# Designing a minibinder against a bacterial VCBS repeat-containing protein

Target, a VCBS repeat-containing protein (possibly one domain of it): MEQHPRFVADLTGDGKADIIGFGHDGVWVALNNGSGGFHPAQFVLQELGYNQGWRVEQHPRFVADLTGDGKADIIGFGHDGVWVALNNGSGGFHPAQFVLQELATTKAGGWSSIRGSSRT

Starting binder: QLLLSRAELKQEMKDIFREKLREFFALFSPKSRSNLRSPEFKRAMVNMAIRQFKRNPNFAPYFDADPNGEAEIRAALEEVYDEAVAELEAAAQ

Folding the sequences together gives this model.
Amino acid sequence: MEQHPRFVADLTGDGKADIIGFGHDGVWVALNNGSGGFHPAQFVLQELGYNQGWRVEQHPRFVADLTGDGKADIIGFGHDGVWVALNNGSGGFHPAQFVLQELATTKAGGWSSIRGSSRT
Amino acid sequence: QLLLSRAELKQEMKDIFREKLREFFALFSPKSRSNLRSPEFKRAMVNMAIRQFKRNPNFAPYFDADPNGEAEIRAALEEVYDEAVAELEAAAQ
Repeated sequence: MEQHPRFVADLTGDGKADIIGFGHDGVWVALNNGSGGFHPAQFVLQELGYNQGWRVEQHPRFVADLTGDGKADIIGFGHDGVWVALNNGSGGFHPAQFVLQELATTKAGGWSSIRGSSRT
Repeated sequence: QLLLSRAELKQEMKDIFREKLREFFALFSPKSRSNLRSPEFKRAMVNMAIRQFKRNPNFAPYFDADPNGEAEIRAALEEVYDEAVAELEAAAQ
């Protein structure tokens, strides 16, 4: 299985697709140059990569606009739960936030973090 | 630990998954909700849930007791996922 998945999505809101790659050390971006090509890849996030434990078979990553602002974000299904790296507005990402932790406890043990709100 | 019957364990897993889906879906703006209908997205959520339930000692017995347990709960969680998406879409009316 290829361990360096790549995605195509608009990261800057300009209506032109960019390339997002998940490499050994984290996330790389090649921004659309507007003239039929791409700027050189830039390392934008030291998370969500192979060396952080992400494996294509177990830990799918999605690139999609989560917030509705026209700029794609990263959603990763990690070993311990769901991580989101929100678009920073400038062709990169904020540090990943753990937004959905371990699903299950006993009924008696309780899930104290789920009392009617999103993670903050 | 409270010991639950097999049927009670299944219902508890469905209830937990439903509540967790509501938390997750709240992260999506209305413009972005088409992503929730992606088969790949649904499969990722269900796979994650099954892995987590299987490693939890309170739910592991459900899977250990029956070789068909994973397929059974997968079908149930897929139904819960579809119901949760429909609920979210209805609430947006």

All structures and outcomes here are computed rather than measured, so read every effect on binding as a prediction.

1. Could F28M boost the binder's predicted affinity for the target? Result: No, it likely reduces binding. In the parent sequence, meaning the best design so far, loop residue F28 rests against target L66 and I75. Methionine keeps only L66, and binder M48 loses target V82. The aromatic ring seems to fill this hydrophobic patch better than a flexible chain.

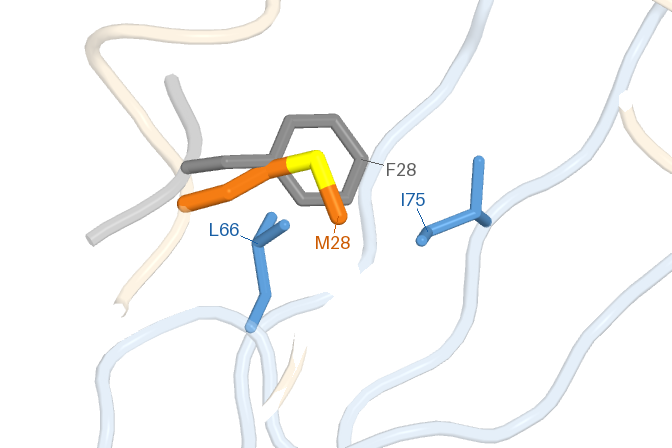
F28M beside target L66 and I75, with the old side chain gray, the new one orange and target residues blue. Here and below, any dashes link polar atoms that lie close in one sampled model; the description keeps to bonds found in a majority of the models.

2. Would K20E tighten or loosen the modeled grip on the target? Result: Neither, likely. This helix 1 position still lies against target L100 and L103, and now also meets target E102, bringing like charges close. The binder shifts, gaining some contacts and losing others, which may balance out.

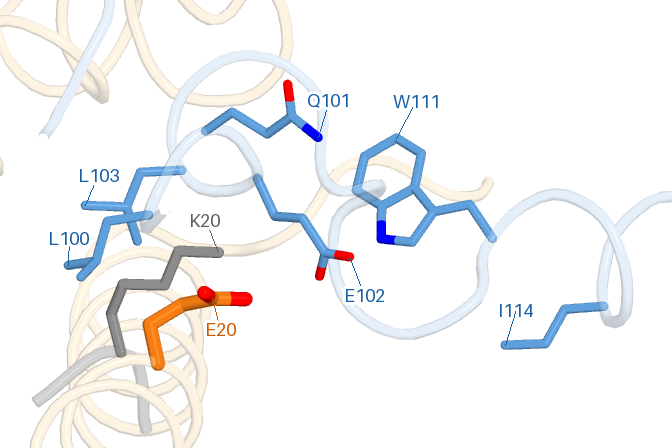
K20E with target L100, E102 and L103.

3. Would E19D set back this binder's predicted affinity? Result: No, it is more like standing still. Neither acidic side chain makes a lasting target contact from this spot in helix 1. A salt bridge appears between binder E12 and target R115, without evident benefit.

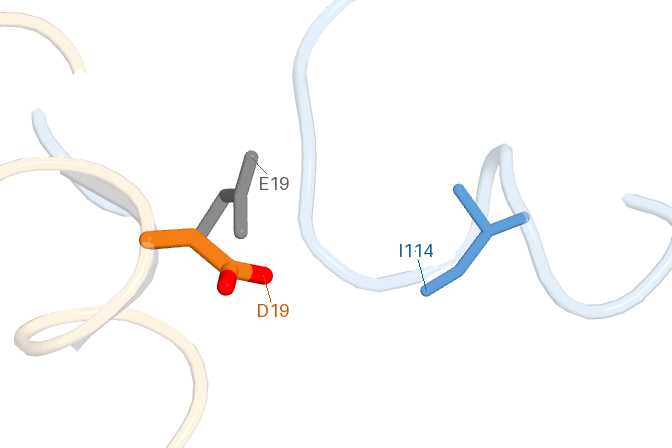
E19D with target I114.

4. Suppose someone swaps in K20R. Would that be an upgrade for predicted binding? Result: No, more of a wash. Arginine preserves the charge and the packing against target L100 and L103, and adds a hydrogen bond to the L103 backbone. Meanwhile, binder N56 loses touch with target A104.

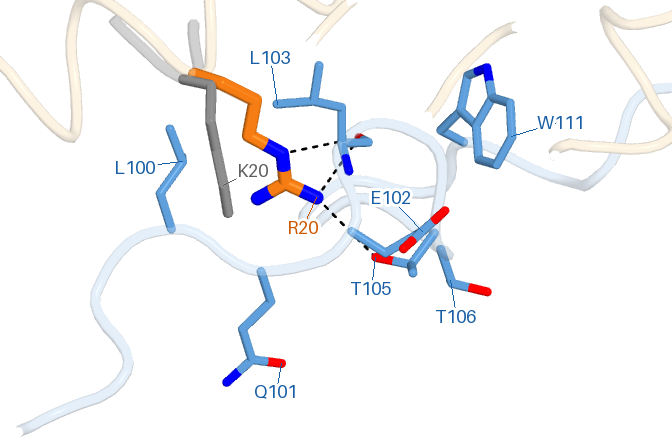
K20R with target L100, L103 and their neighbors.

5. With N56S, is the binder expected to become less sticky toward the target? Result: Yes, less sticky. Binder N56, in a loop, leans on target A104, whereas the shorter serine finds no stable partner. Lost reach may matter, although the same contact disappears in step 4 without a penalty. The parent sequence is still the starting binder.

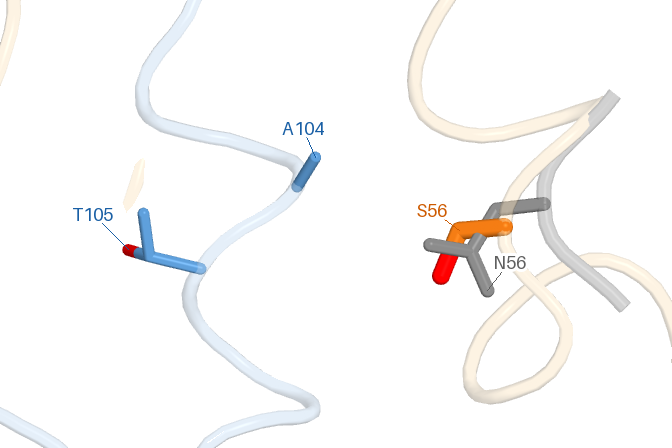
N56S with target A104 and T105.

6. Say we engineer Q52L into the binder. Gain, loss, or no real change in predicted binding? Result: Gain. In helix 3, glutamine touches target E102 and hydrogen-bonds to the backbone of target L103. Leucine gives these up and packs against target D80 and L103, while binder N56 slips away from target A104. Nonpolar packing beside L103 appears to be worth more than the hydrogen bond. Q52L joins the parent sequence.

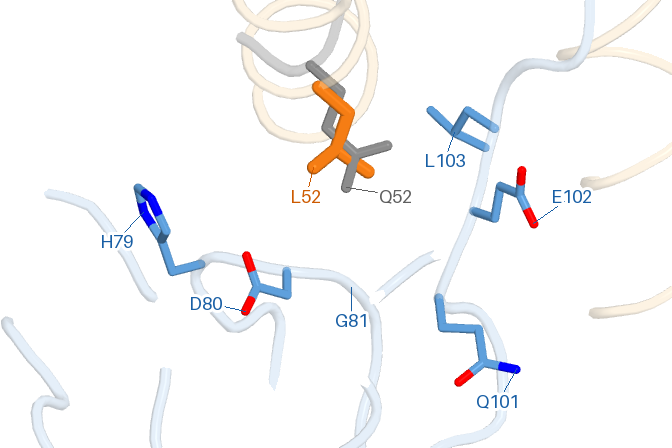
Q52L with target D80, E102 and L103.

7. Could N56H boost the computed affinity? Result: No, binding likely stays level. Binder N56 now only grazes target A104, and histidine instead reaches target G110 and W111. These new contacts bring no clear advantage, so the mutation is not kept.

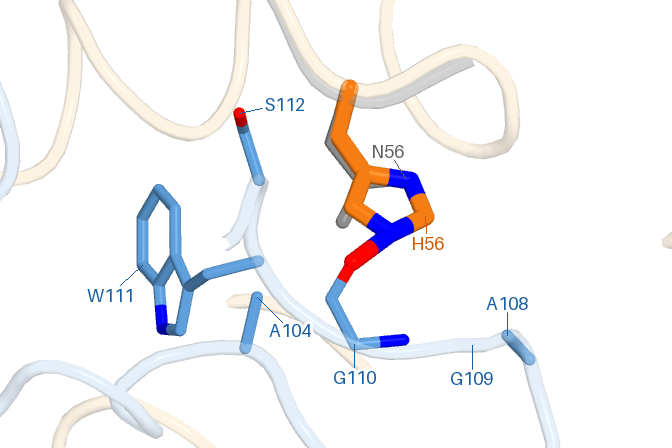
N56H with target A104, G110 and W111.

8. Would K20D tighten or loosen the predicted grip? Result: Neither, likely. In the current parent sequence, K20 contacts target E102 and L103. Aspartate keeps both, hydrogen-bonds to their backbones and adds target L100. Since glutamate and arginine fare much the same, charge seems to matter little here.

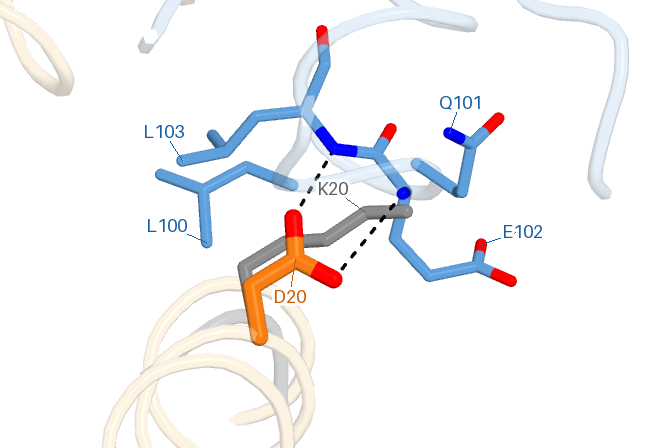
K20D with target L100, Q101, E102 and L103.

9. Would L2W be a step backward for modeled binding? Result: No, it stays about where it is. Position 2 sits in the loop at the binder's N-terminus, where neither leucine nor the larger tryptophan settles against the target.

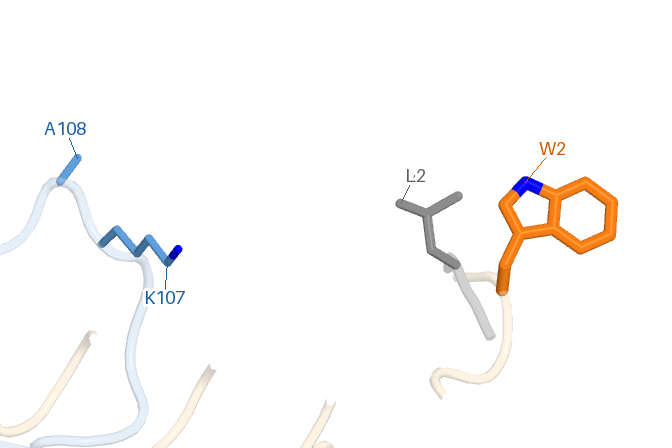
L2W with target K107 and A108.

10. Suppose someone swaps in F24N. Would that upgrade predicted binding? Result: No, it is a large downgrade. From helix 1, F24 presses into target V82, V99 and L100. Asparagine only brushes V99 and L100, and binder L52 also loses target D80. A small polar side chain is probably a poor substitute for a ring that covers this hydrophobic surface.

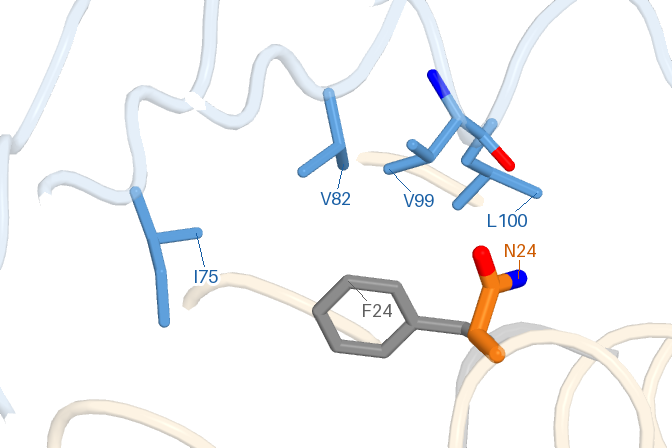
F24N with target I75, V82, V99 and L100.

11. With N56R, does the binder become less sticky in the prediction? Result: No, about equally sticky. Arginine rests against target A104, which the asparagine hardly reaches. As with histidine, a larger side chain is tolerated in this loop, but its extra contact earns little.

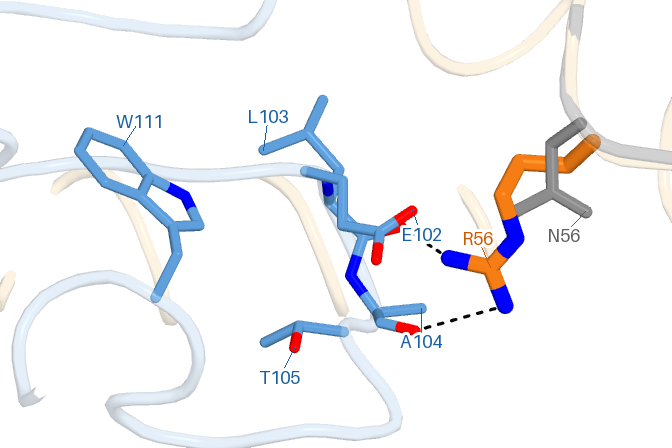
N56R with target A104 and its neighbors.

12. Say we engineer E40K into the binder. Gain, loss, or no real change in computed binding? Result: No real change. Either side chain lies against target F62 from helix 3, suggesting that the carbon stretch they share matters more than the charged tip. Binder N56 also picks up a hydrogen bond to the backbone of target L103.

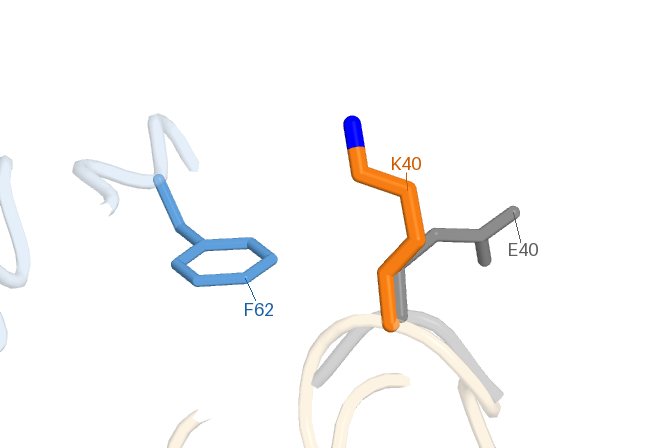
E40K with target F62.

13. Could F28K boost predicted affinity? Result: No, it likely reduces binding sharply. The ring's contacts with target L66 and I75 vanish, and lysine finds no lasting replacement. Binder F24 also loses target V82 and L100, and binder S29 loses target T67. Compared with the nonpolar methionine of step 1, a charged residue seems to suit this patch even less, unsettling the neighboring interface too.

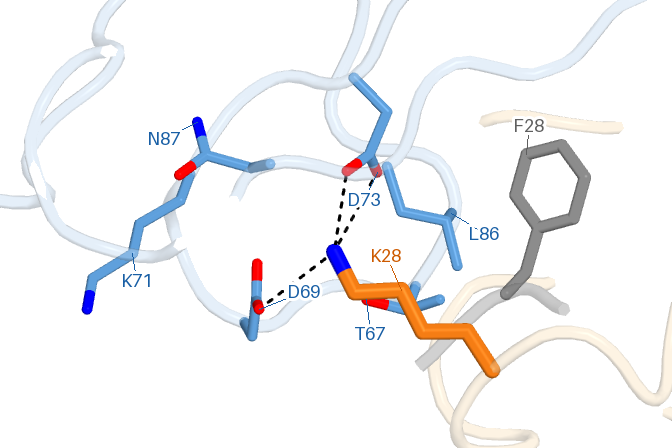
F28K, with the old binder overlaid on the new pose, and target T67, D69, K71 and D73.

14. Would L2I tighten or loosen the modeled grip? Result: Neither, likely. Isoleucine, like leucine and tryptophan, forms no persistent target contact here, which suggests that position 2 lies outside the working interface.

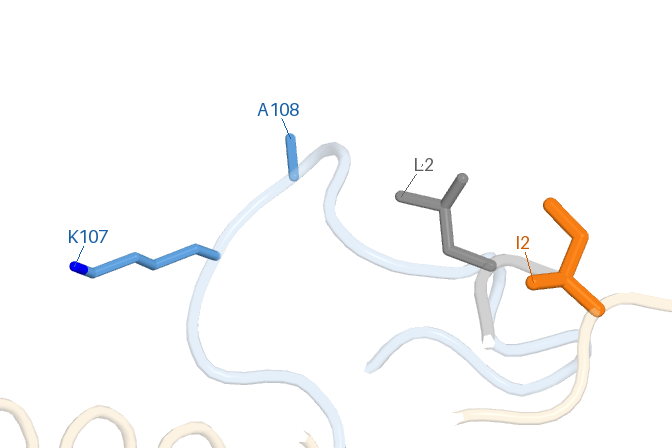
L2I with target K107 and A108.

15. Would F41M be a step backward for predicted binding? Result: No, a step forward. In helix 3, F41 contacts target F62, I75 and F77, and methionine retains F62 and F77. Binder F24 trades target V82 and V99 for F77, and binder S29 gains a hydrogen bond to the backbone of target L66. The slimmer, flexible side chain may let its neighbors settle more favorably. F41M joins Q52L in the parent sequence.

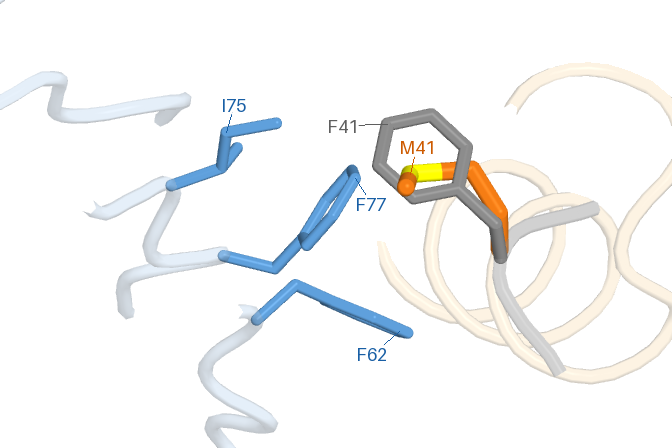
F41M with target F62, I75 and F77.

16. Suppose someone swaps in Q1N. Would that be an upgrade for computed binding? Result: No, more of a wash. The N-terminal glutamine has no regular target partner, and asparagine merely skims target G109. Binder R55 loses its hydrogen bond to the backbone of target H79, at no apparent cost.

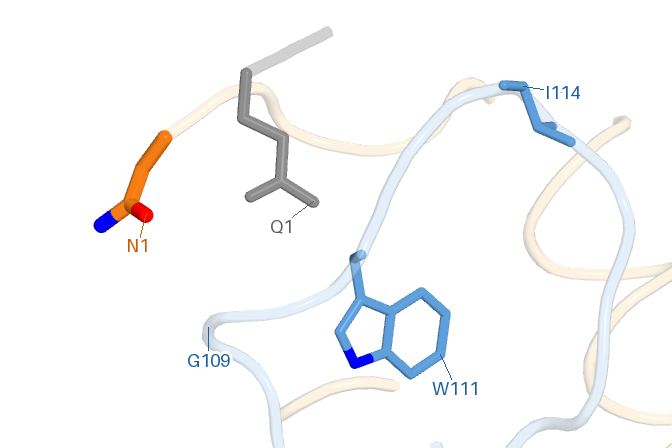
Q1N with target G109, W111 and I114.

17. With A44P, is the binder predicted to become less sticky? Result: Yes, far less sticky. Binder A44 nestles against target P60, F62 and F77, and proline loses F62. Binder F24 and M48 both lose target F77, and the hydrogen bond gained in step 15 disappears. New contacts from binder M41 to target I75 and binder M45 to target V82 do not compensate. Proline cannot donate a backbone hydrogen bond, so it probably distorts helix 3, where it sits.

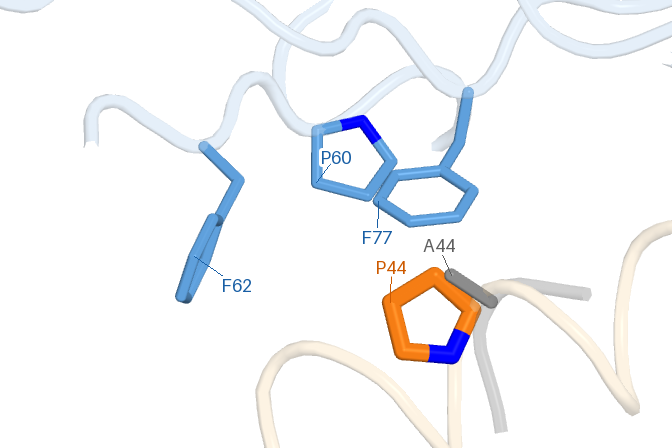
A44P with target P60, F62 and F77.

18. Say we engineer A49I into the binder. Gain, loss, or no real change in predicted binding? Result: No real change. Alanine at this helix 3 position makes only glancing contact with target L103, and the bulkier isoleucine does no more.

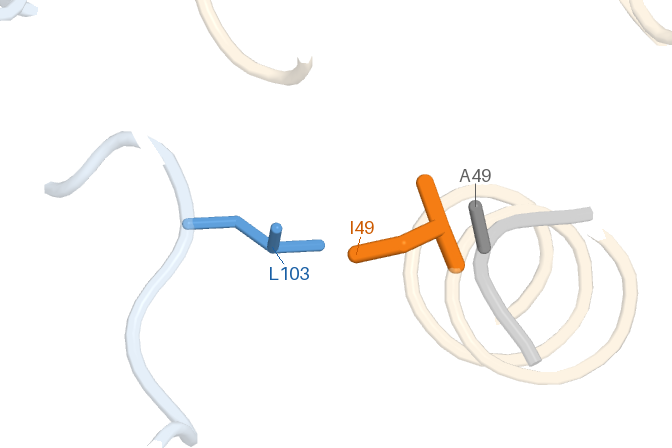
A49I with target L103.

19. Could F24T boost the modeled affinity? Result: No, it likely reduces binding greatly. Binder F24 now sits against target F77 and L100, whereas threonine scarcely reaches L100. Binder N56 regains target A104, but that is not enough. As in step 10, a small polar residue apparently cannot replace the ring's hydrophobic bulk.

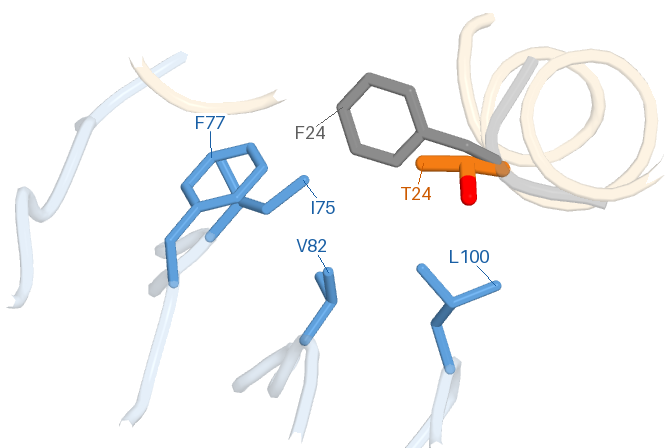
F24T with target I75, F77, V82 and L100.

The best design overall carries Q52L and F41M and is predicted to bind far better than the starting binder: QLLLSRAELKQEMKDIFREKLREFFALFSPKSRSNLRSPEMKRAMVNMAIRLFKRNPNFAPYFDADPNGEAEIRAALEEVYDEAVAELEAAAQ

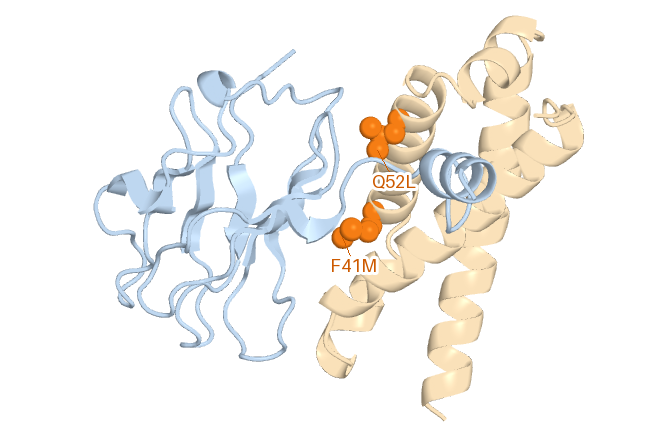
The final complex, with the target pale blue, the binder pale orange and the mutated side chains M41 and L52 as orange spheres.

The predictions favor a binder that covers the target's hydrophobic surface at F62, L66, I75, F77, V82, V99, L100 and L103. Binder F24 and F28 appear to be anchors, and phenylalanine beats every replacement tried at either position. Along binder helix 3, the favored residues are flexible methionine at 41, small, helix-friendly alanine at 44, and nonpolar leucine at 52 beside target L103. Binder M45 and M48 add packing, while S29, S32, R51 and R55 hydrogen-bond to target loops, although no step tests these residues.

The predictions argue against small polar residues at binder position 24, methionine and especially lysine at 28, proline at 44, and serine at 56. They show little response to charge reversal at 20 or 40, larger side chains at 49 or 56, or the mutations tried at 1, 2 and 19. Overall, they favor well-fitted nonpolar side chains on intact helices over simply adding contacts.